The site on this DUF6673 family protein from Bacillota poses a problem of mixed chemistry: its largely helical surface sets aliphatic and aromatic side chains among polar and charged ones, and a binder has to cover the first kind without stranding the second. The binder is a 69-residue minibinder. All structures and effects on binding described here come from computation rather than experiment.

Target sequence: MILKLNDTEIELDFDICEPDTLEKYEKSLDKVIEKTTFNEKDKLSTSEKVRIQCLAVFEFFDSVFGEGSKEDIFGEKVNLRDCLIAFNQVIEEAARQNKEIEELTNKYTPNRAQRRHKKNVGV

Starting design: MKKKYLKIGIQFLDSYIKYIEQRNKKLAEKLKNFIEEAEEALKKSGDEEEFKEYIEEYFELIKEIEKEQ

Predicted structure:
């Protein structure tokens, strides 16, 4: 895939048909959720929340694409907008790849014509 | 998966609103409205298919953020 950030393009090797890639992606997503689910009783400032969110994205990129990837993509900056844009490009690409897989597997369902189309459309 | 993505996205958008609400009130209001609708949907134990449209809208909002300077 091509990651586009701040007028640069970075090529990343990302294929969820590869079992190791899919596993890293799913586990890394779970860690982002864990780290960025704030308790209402936590008295965190906006700055503190943003730092936690950015660090979670950095760990996501290093886990999925290998150690040092966050430096290649983000440099030394801790920037919410950059992290938001980069992270969501990976999520959107994973959704695109998954939809392509679903379309291929739907060809092997003999009674597809009688099923509601809503169940055949997904992310 | 769709529910997980939406939960992460809402948290990021909520933080991002704090940065833009004084300089881009139109976009900030758009993001706030999306968050309210998405949070309401998340409270209901809905089918994962119901979140597809929210995920697609979330991706479009990220594109708007990317165009905003």
């Amino acid at each position: 895939m091509i990651l586009k950030l701040n007028d640069t393009e970075i090529e990343l090797d990302f294929d969820i048909c590869e079992p190791d890639t899919l596993e890293k992606y799913e586990k890394s997503l779970d860690k982002v959720i864990e780290k960025t689910t704030f308790n209402e009783k936590d008295k965190l400032s906006t700055s503190e929340k943003v730092r936690i969110q950015c660090l979670a994205v950095f760990e996501f990129f290093d886990s999925v694409f290998g150690e040092g990837s966050k430096e290649d993509i983000f440099g030394e900056k801790v920037n919410l907008r950059d992290c938001l844009i980069a992270f969501n490009q990976v999520i959107e690409e994973a959704a695109r790849q998954n939809k392509e897989i679903e379309e291929l597997t739907n060809k092997y369902t003999p009674n597809r014509a009688q099923r509601r189309h809503k169940k055949n459309v997904g992310v | 998966m769709k529910k997980k993505y939406l939960k992460i996205g809402i948290q990021f958008l909520d933080s991002y609103i704090k940065y833009i609400e004084q300089r881009n009130k139109k976009l900030a209001e758009k993001l706030k409205n999306f968050i309210e609708e998405a949070e309401e949907a998340l409270k209901k134990s809905g089918d994962e298919e119901e979140f597809k449209e929210y995920i697609e809208e979330y991706f479009e909002l990220i594109k708007e953020i990317e165009k905003e300077q």

The binder meets the target mainly through its helices 1 and 3. Each variant is made from, and compared with, the working design, meaning the best one so far.

K4V/K67Q is predicted to be harmless but brings no gain. In binder helix 1, K4 forms a salt bridge with target D30 and lies against I33, whereas valine touches target L29 instead. Position 67 in helix 3 only grazes target R81 with either side chain. The salt bridge appears dispensable, and the starting design stays.

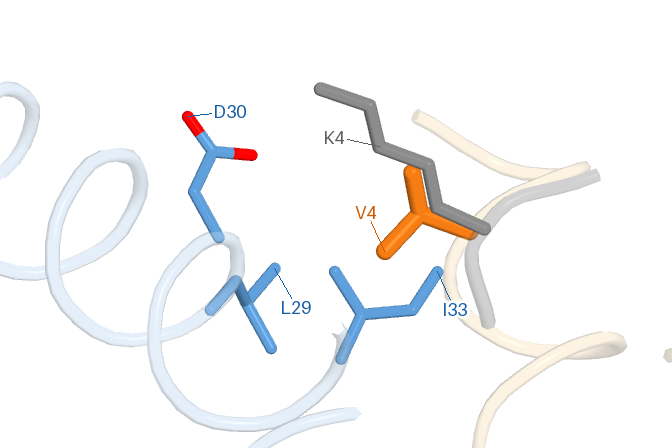
K4V beside target L29, D30 and I33, with the old side chain in gray, the new one in orange and target residues in blue. Each close-up shows one of several predicted models, with close polar atoms joined by dashes; the text follows the consensus of the predictions, so the two can differ.

Q11L performs on a par with the working design in silico and is not kept. This helix 1 position has a backbone hydrogen bond with target Q53 before and after the change, which may explain why losing the side-chain amide costs nothing.

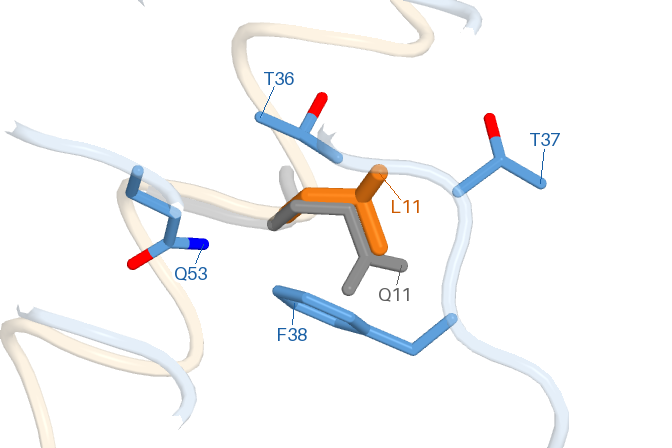
Q11L near target T36, T37, F38 and Q53.

L13P/I65V is predicted to be very harmful. Binder L13 has no stable target contact and I65 has a backbone hydrogen bond with target R81, but the variant cannot be placed reliably. Proline lacks the amide hydrogen that a helix needs and may disrupt helix 1, although the two changes are not separated.

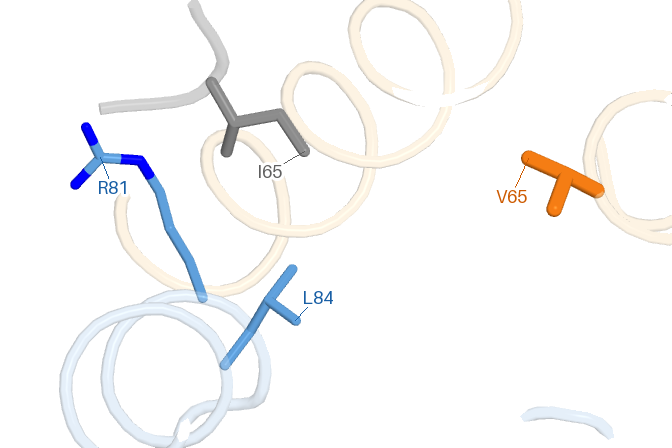
I65V near target R81 and L84, with the variant laid onto the earlier design's pose.

F12W/E68K underperforms severely in silico, leaving the binding mode uncertain. In helix 1, F12 sits among target Q53, V57, L80 and L84, where an indole may be too bulky. Binder loop residue E68 has a backbone hydrogen bond with target R81, and lysine would bring a like charge near that arginine. Either change could be responsible.

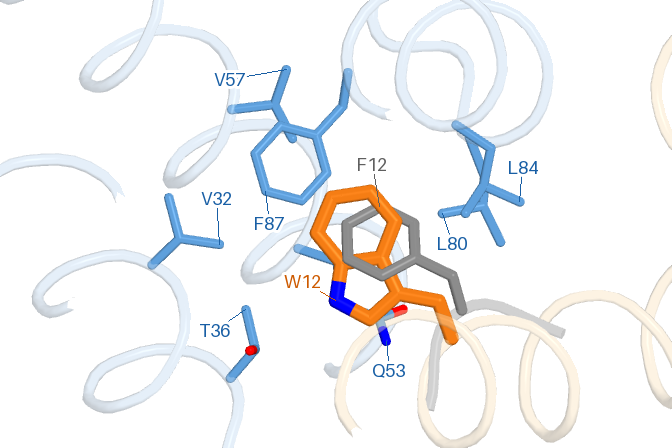
F12W among target Q53, V57, L80, L84 and F87.

F12L/E68D outperforms the working design in silico, and both changes are carried forward. Leucine retains contact with target Q53 and L84 but not V57 or L80. Binder D68 has no lasting partner, and binder I62 loses target L84. These losses do not explain the gain, and neither change can be credited alone.

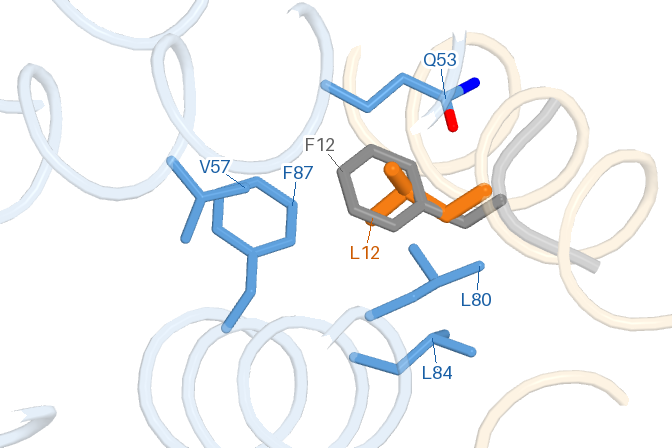
F12L among target Q53, V57, L80 and L84.

Y5A/Y16Q/Y19V is predicted to be strongly harmful. Alanine keeps target I91 but gives up L29 and the hydrogen bond to Y25. Glutamine keeps target R81 but loses L80 and L84, and valine no longer reaches target V50 or L80. Removing these rings from helix 1 probably uncovers much nonpolar surface, which a new hydrogen bond from binder Q11 to target T36 does not offset.

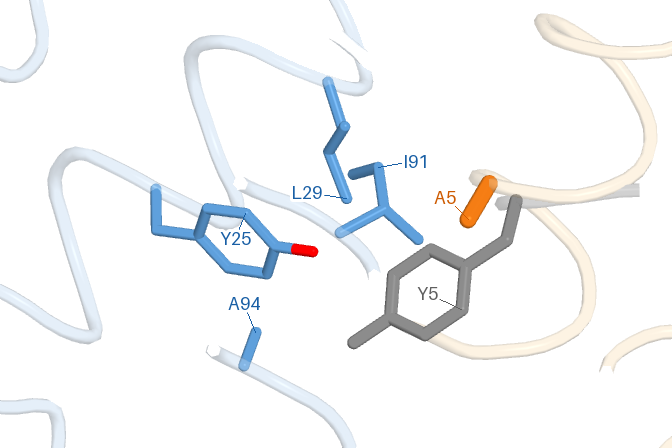
Y5A near target Y25, L29 and I91.

Y16Q alone also underperforms by a wide margin in silico. Glutamine still touches target R81 and L84, but both it and binder Y19 lose target L80, and binder Y5 loses its hydrogen bond to target Y25. This change suffices for a large loss, suggesting that the ring at 16 covers target L80 and helps seat the helix.

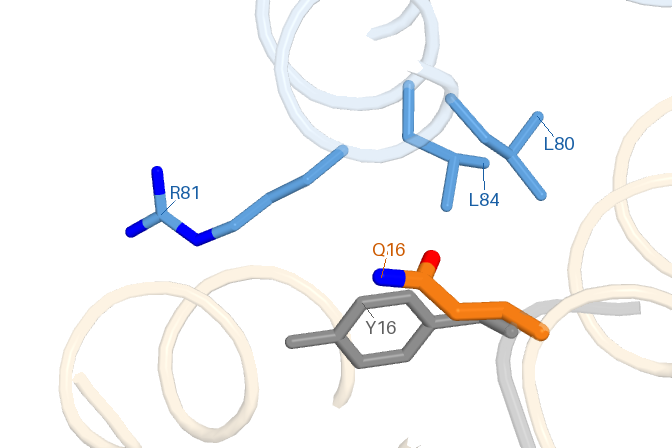
Y16Q beside target L80, R81 and L84.

L12V is predicted to be highly harmful. Leucine rests against target Q53 and L84, while the valine variant has no dependable placement. Valine is shorter, branches next to the backbone and favors helices less, so nonpolar character alone seems insufficient here.

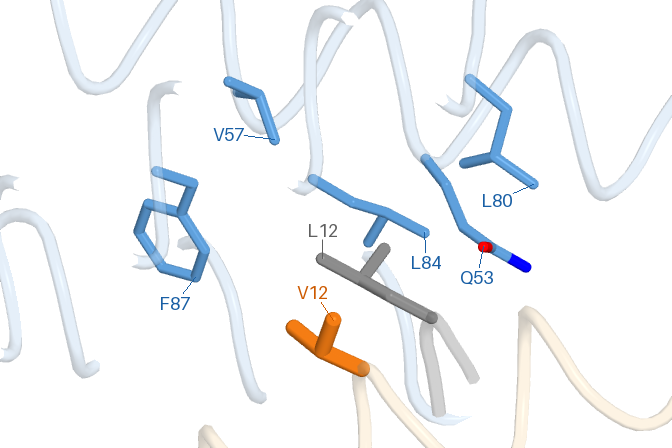
L12V among target Q53, V57, L80 and L84.

K4Y/L12E/D68Y greatly underperforms in silico, and no credible complex emerges. It removes the binder's salt bridge to target D30, puts a carboxylate in place of the leucine facing target L84, and enlarges a loop residue with no regular partner. Burying a charge at 12 is a plausible cause, though it is not tested alone.

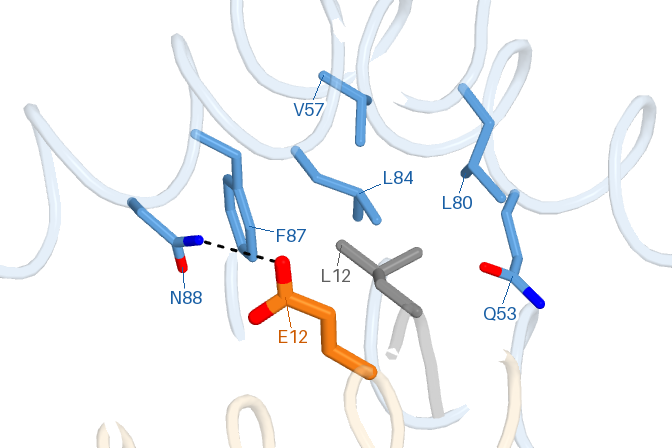
L12E among target Q53, V57, L80, L84 and F87.

I8V/F59L is predicted to be very harmful, with the binder's position left unresolved. In helix 1, I8 nestles among target L29, V32, I33 and F87, and in helix 3, F59 lies across target N88, I91 and E92. Shrinking both may loosen the two helices at once.

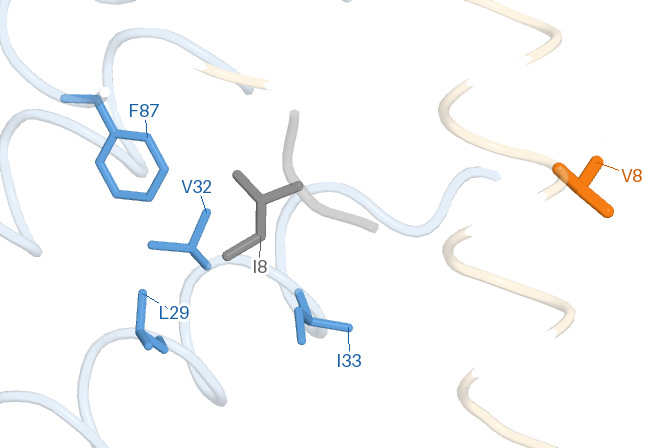
I8V among target L29, V32, I33 and F87, with the variant laid onto the earlier design's pose.

With L12R/F59Q/I65F, the binder underperforms heavily in silico and cannot be located with confidence. Nonpolar side chains facing target L84 and I91 become charged and polar, respectively, while a ring arrives at the position that has a backbone hydrogen bond with target R81. Lost hydrophobic contact is a likely reason, but the individual effects are unknown.

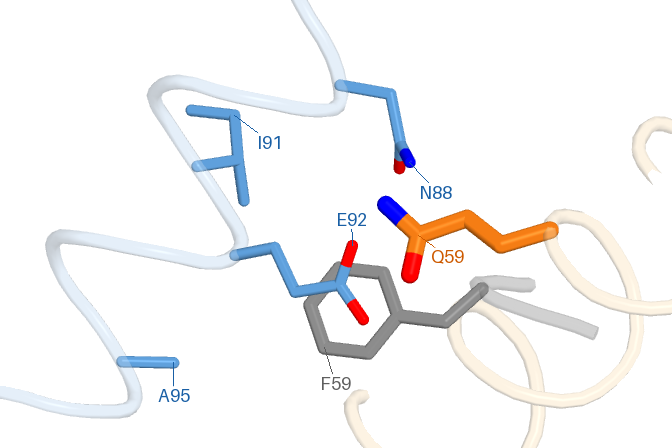
F59Q near target N88, I91 and E92, with the variant laid onto the earlier design's pose.

I8L/L13W/Y19V is predicted to be severely harmful, and its placement is unreliable. It reshapes the side chain facing target V32 and F87, adds bulk where binder L13 only brushes target L84, and removes the ring covering target V50 and L80. Any of these could spoil the fit of helix 1.

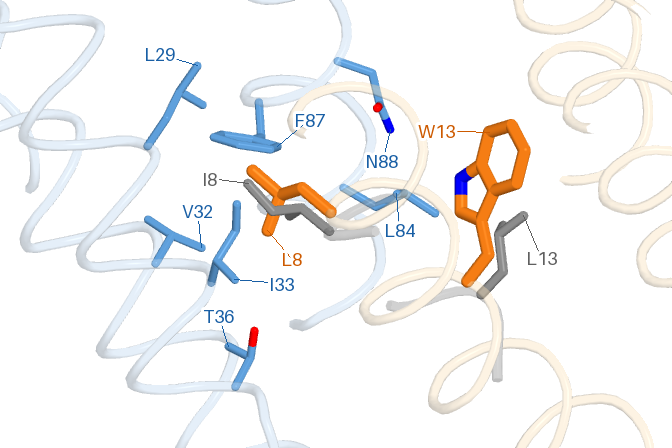
I8L and L13W near target L29, V32, I33, L84 and F87.

K4E/Q11Y/I65V underperforms sharply in silico, yielding no trustworthy arrangement. Positions 11 and 65 start with backbone hydrogen bonds to target Q53 and R81, and K4 with its salt bridge to target D30. Since valine is tolerated at 4, repulsion between glutamate and target D30 is a likelier cause than loss of the bridge, although the other changes may contribute.

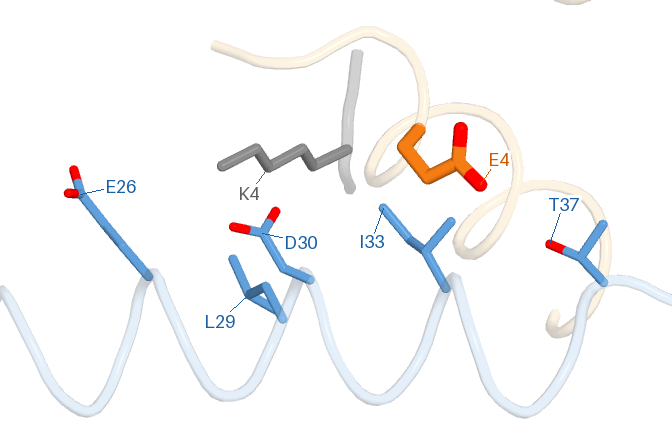
K4E near target E26, D30 and I33, with the variant laid onto the earlier design's pose.

S15Q/F59A is predicted to be strongly harmful. In helix 1, position 15 loses its hydrogen bond to target Q53, and in helix 3, position 59 loses target N88, I91 and E92. Neither new residue finds a stable partner and the binder shifts, suggesting that one or both original side chains help set its position.

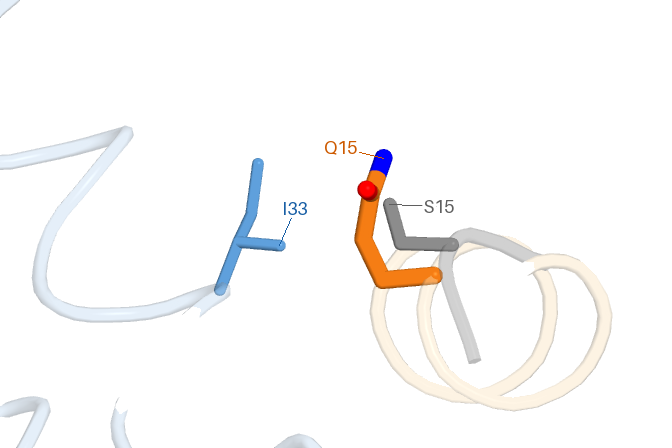
S15Q with target I33, with the old binder laid onto the new pose.

E66D/D68S is predicted to be harmless and is not adopted. In helix 3, aspartate preserves the backbone hydrogen bond with target R81 and the contact with I85, while position 68 remains disengaged. Binder I62 regains target L84 and binder K63 forms a salt bridge with target E92, without net benefit.

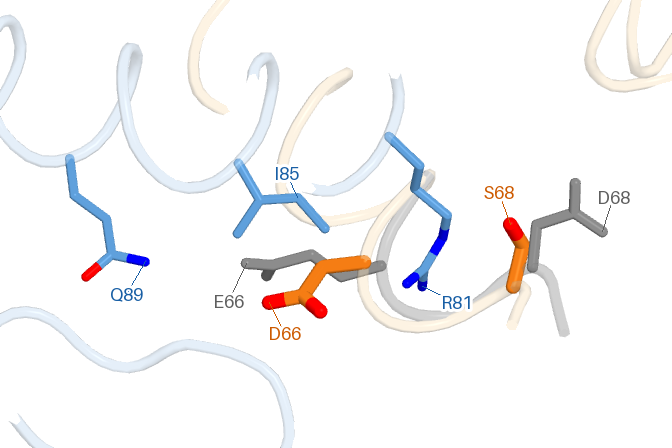
E66D and D68S near target R81, I85 and Q89.

Y5E is predicted to be helpful and enters the working design. Like tyrosine, glutamate hydrogen-bonds to target Y25 and lies against Y25, L29 and I91, presumably using its carboxylate for the bond and its methylenes for the packing. Binder K4 gains target L29, binder K7 gains target I33, and binder Q11 hydrogen-bonds to the backbone of target T36. The slimmer side chain may let helix 1 settle closer.

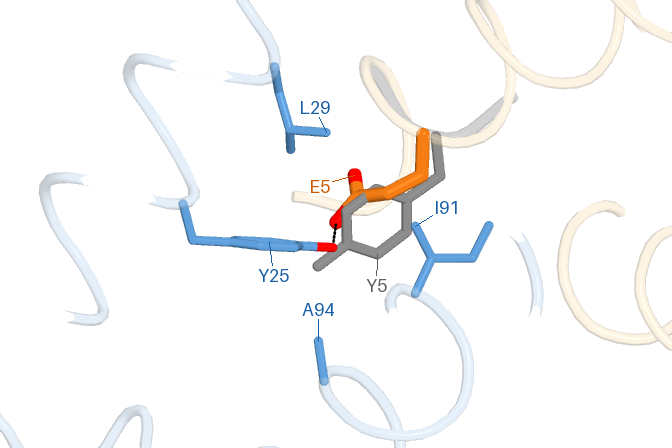
Y5E near target Y25, L29 and I91.

G46A/F59Y matches the working design in silico, so neither change is retained. Binder loop position 46 has no persistent target contact either way. Tyrosine keeps target I91 and E92 while losing N88 and A95, suggesting that this surface accepts either ring.

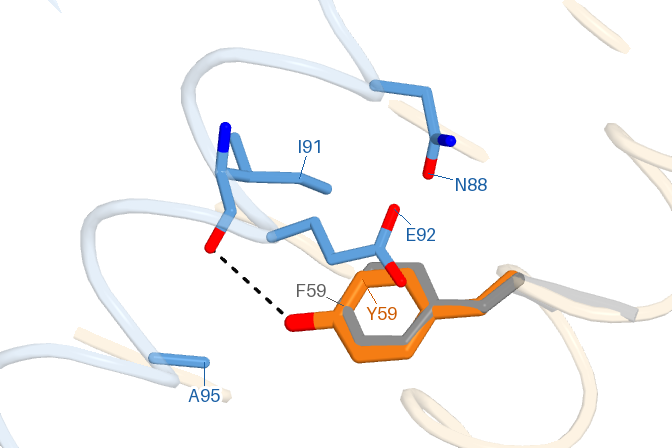
F59Y beside target N88, I91, E92 and A95.

S15T is predicted to be harmless, leaving the working design unchanged. Threonine preserves the hydrogen bond to target Q53 and adds packing against Q53 and L80. Binder Y19 gains target T46, but binder Q11 loses its bond to the backbone of target T36, so the effects may cancel.

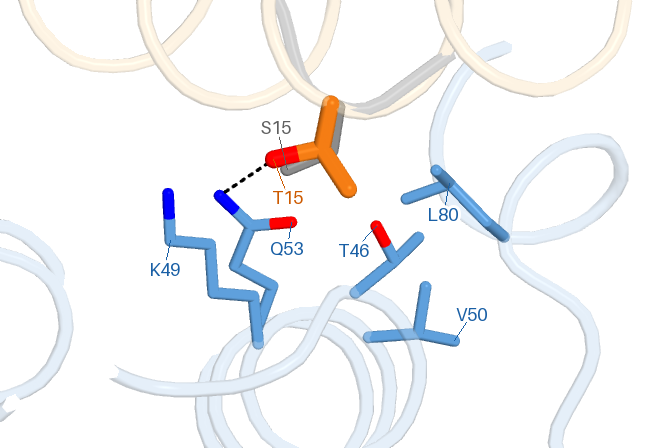
S15T near target T46, V50, Q53 and L80.

K52R/Y58F/F59Y outperforms the working design in silico, and all three helix 3 changes are kept. Arginine forms a salt bridge with target E102, where lysine has no regular partner. Phenylalanine at 58 adds target L84 to its contacts with N88 and I91, and binder I62 gains target I85. Tyrosine at 59 again keeps target I91 and E92 but not N88 or A95, and now hydrogen-bonds to the backbone of I91. Because F59Y brings no gain alongside G46A, the new charge pair or the less polar ring at 58 may matter more, but neither is isolated.

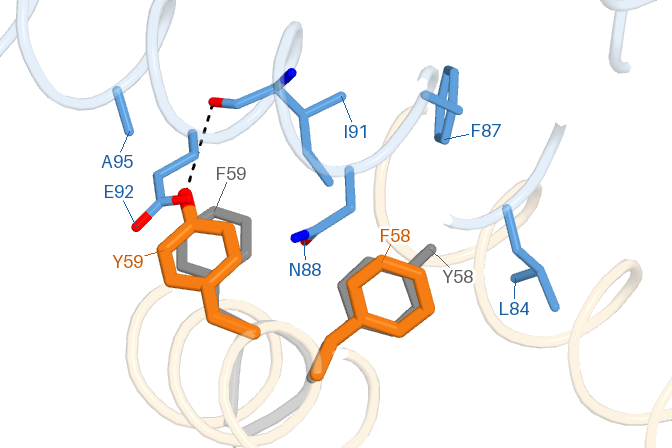
F59Y and Y58F near target L84, N88, I91 and E92.

This variant is the best design overall. It carries Y5E/F12L/K52R/Y58F/F59Y/E68D and far outperforms the starting design in silico.

Final design: MKKKELKIGIQLLDSYIKYIEQRNKKLAEKLKNFIEEAEEALKKSGDEEEFREYIEEFYELIKEIEKDQ

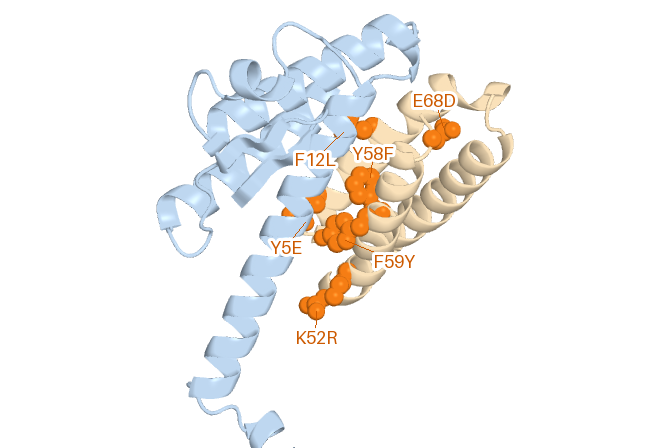
The final complex, with the target in pale blue, the binder in pale orange and side chains that differ from the start as orange spheres.

The predictions favor a binder whose helix 1 covers the target's nonpolar surface with closely fitted side chains. The clearest preferences are leucine over valine at 12, facing target Q53, V57, L80 and L84 in the final complex, and tyrosine over glutamine at 16, covering target L80, R81 and L84. Binder I8, against target L29, V32, I33 and F87, and binder Y19, against target V50 and L80, also seem worth keeping, though they are changed only in combination. Around this core, the predictions favor glutamate at 5 to bond with target Y25 and accept serine or threonine at 15 for target Q53. On helix 3, they favor aromatic rings at 58 and 59 over target I91, together with arginine at 52 near target E102, while binder I62, I65 and E66 engage the target helix bearing R81 and I85.

Binder positions 4, 11 and 66 to 68 tolerate some substitutions, and extra contacts do not by themselves improve the predicted outcome. The changes to avoid most clearly are L12V and Y16Q. On the weaker evidence of combined changes, the predictions also disfavor tryptophan or a charge at 12, loss of the ring at 59, proline within helix 1, and an acidic side chain facing target D30.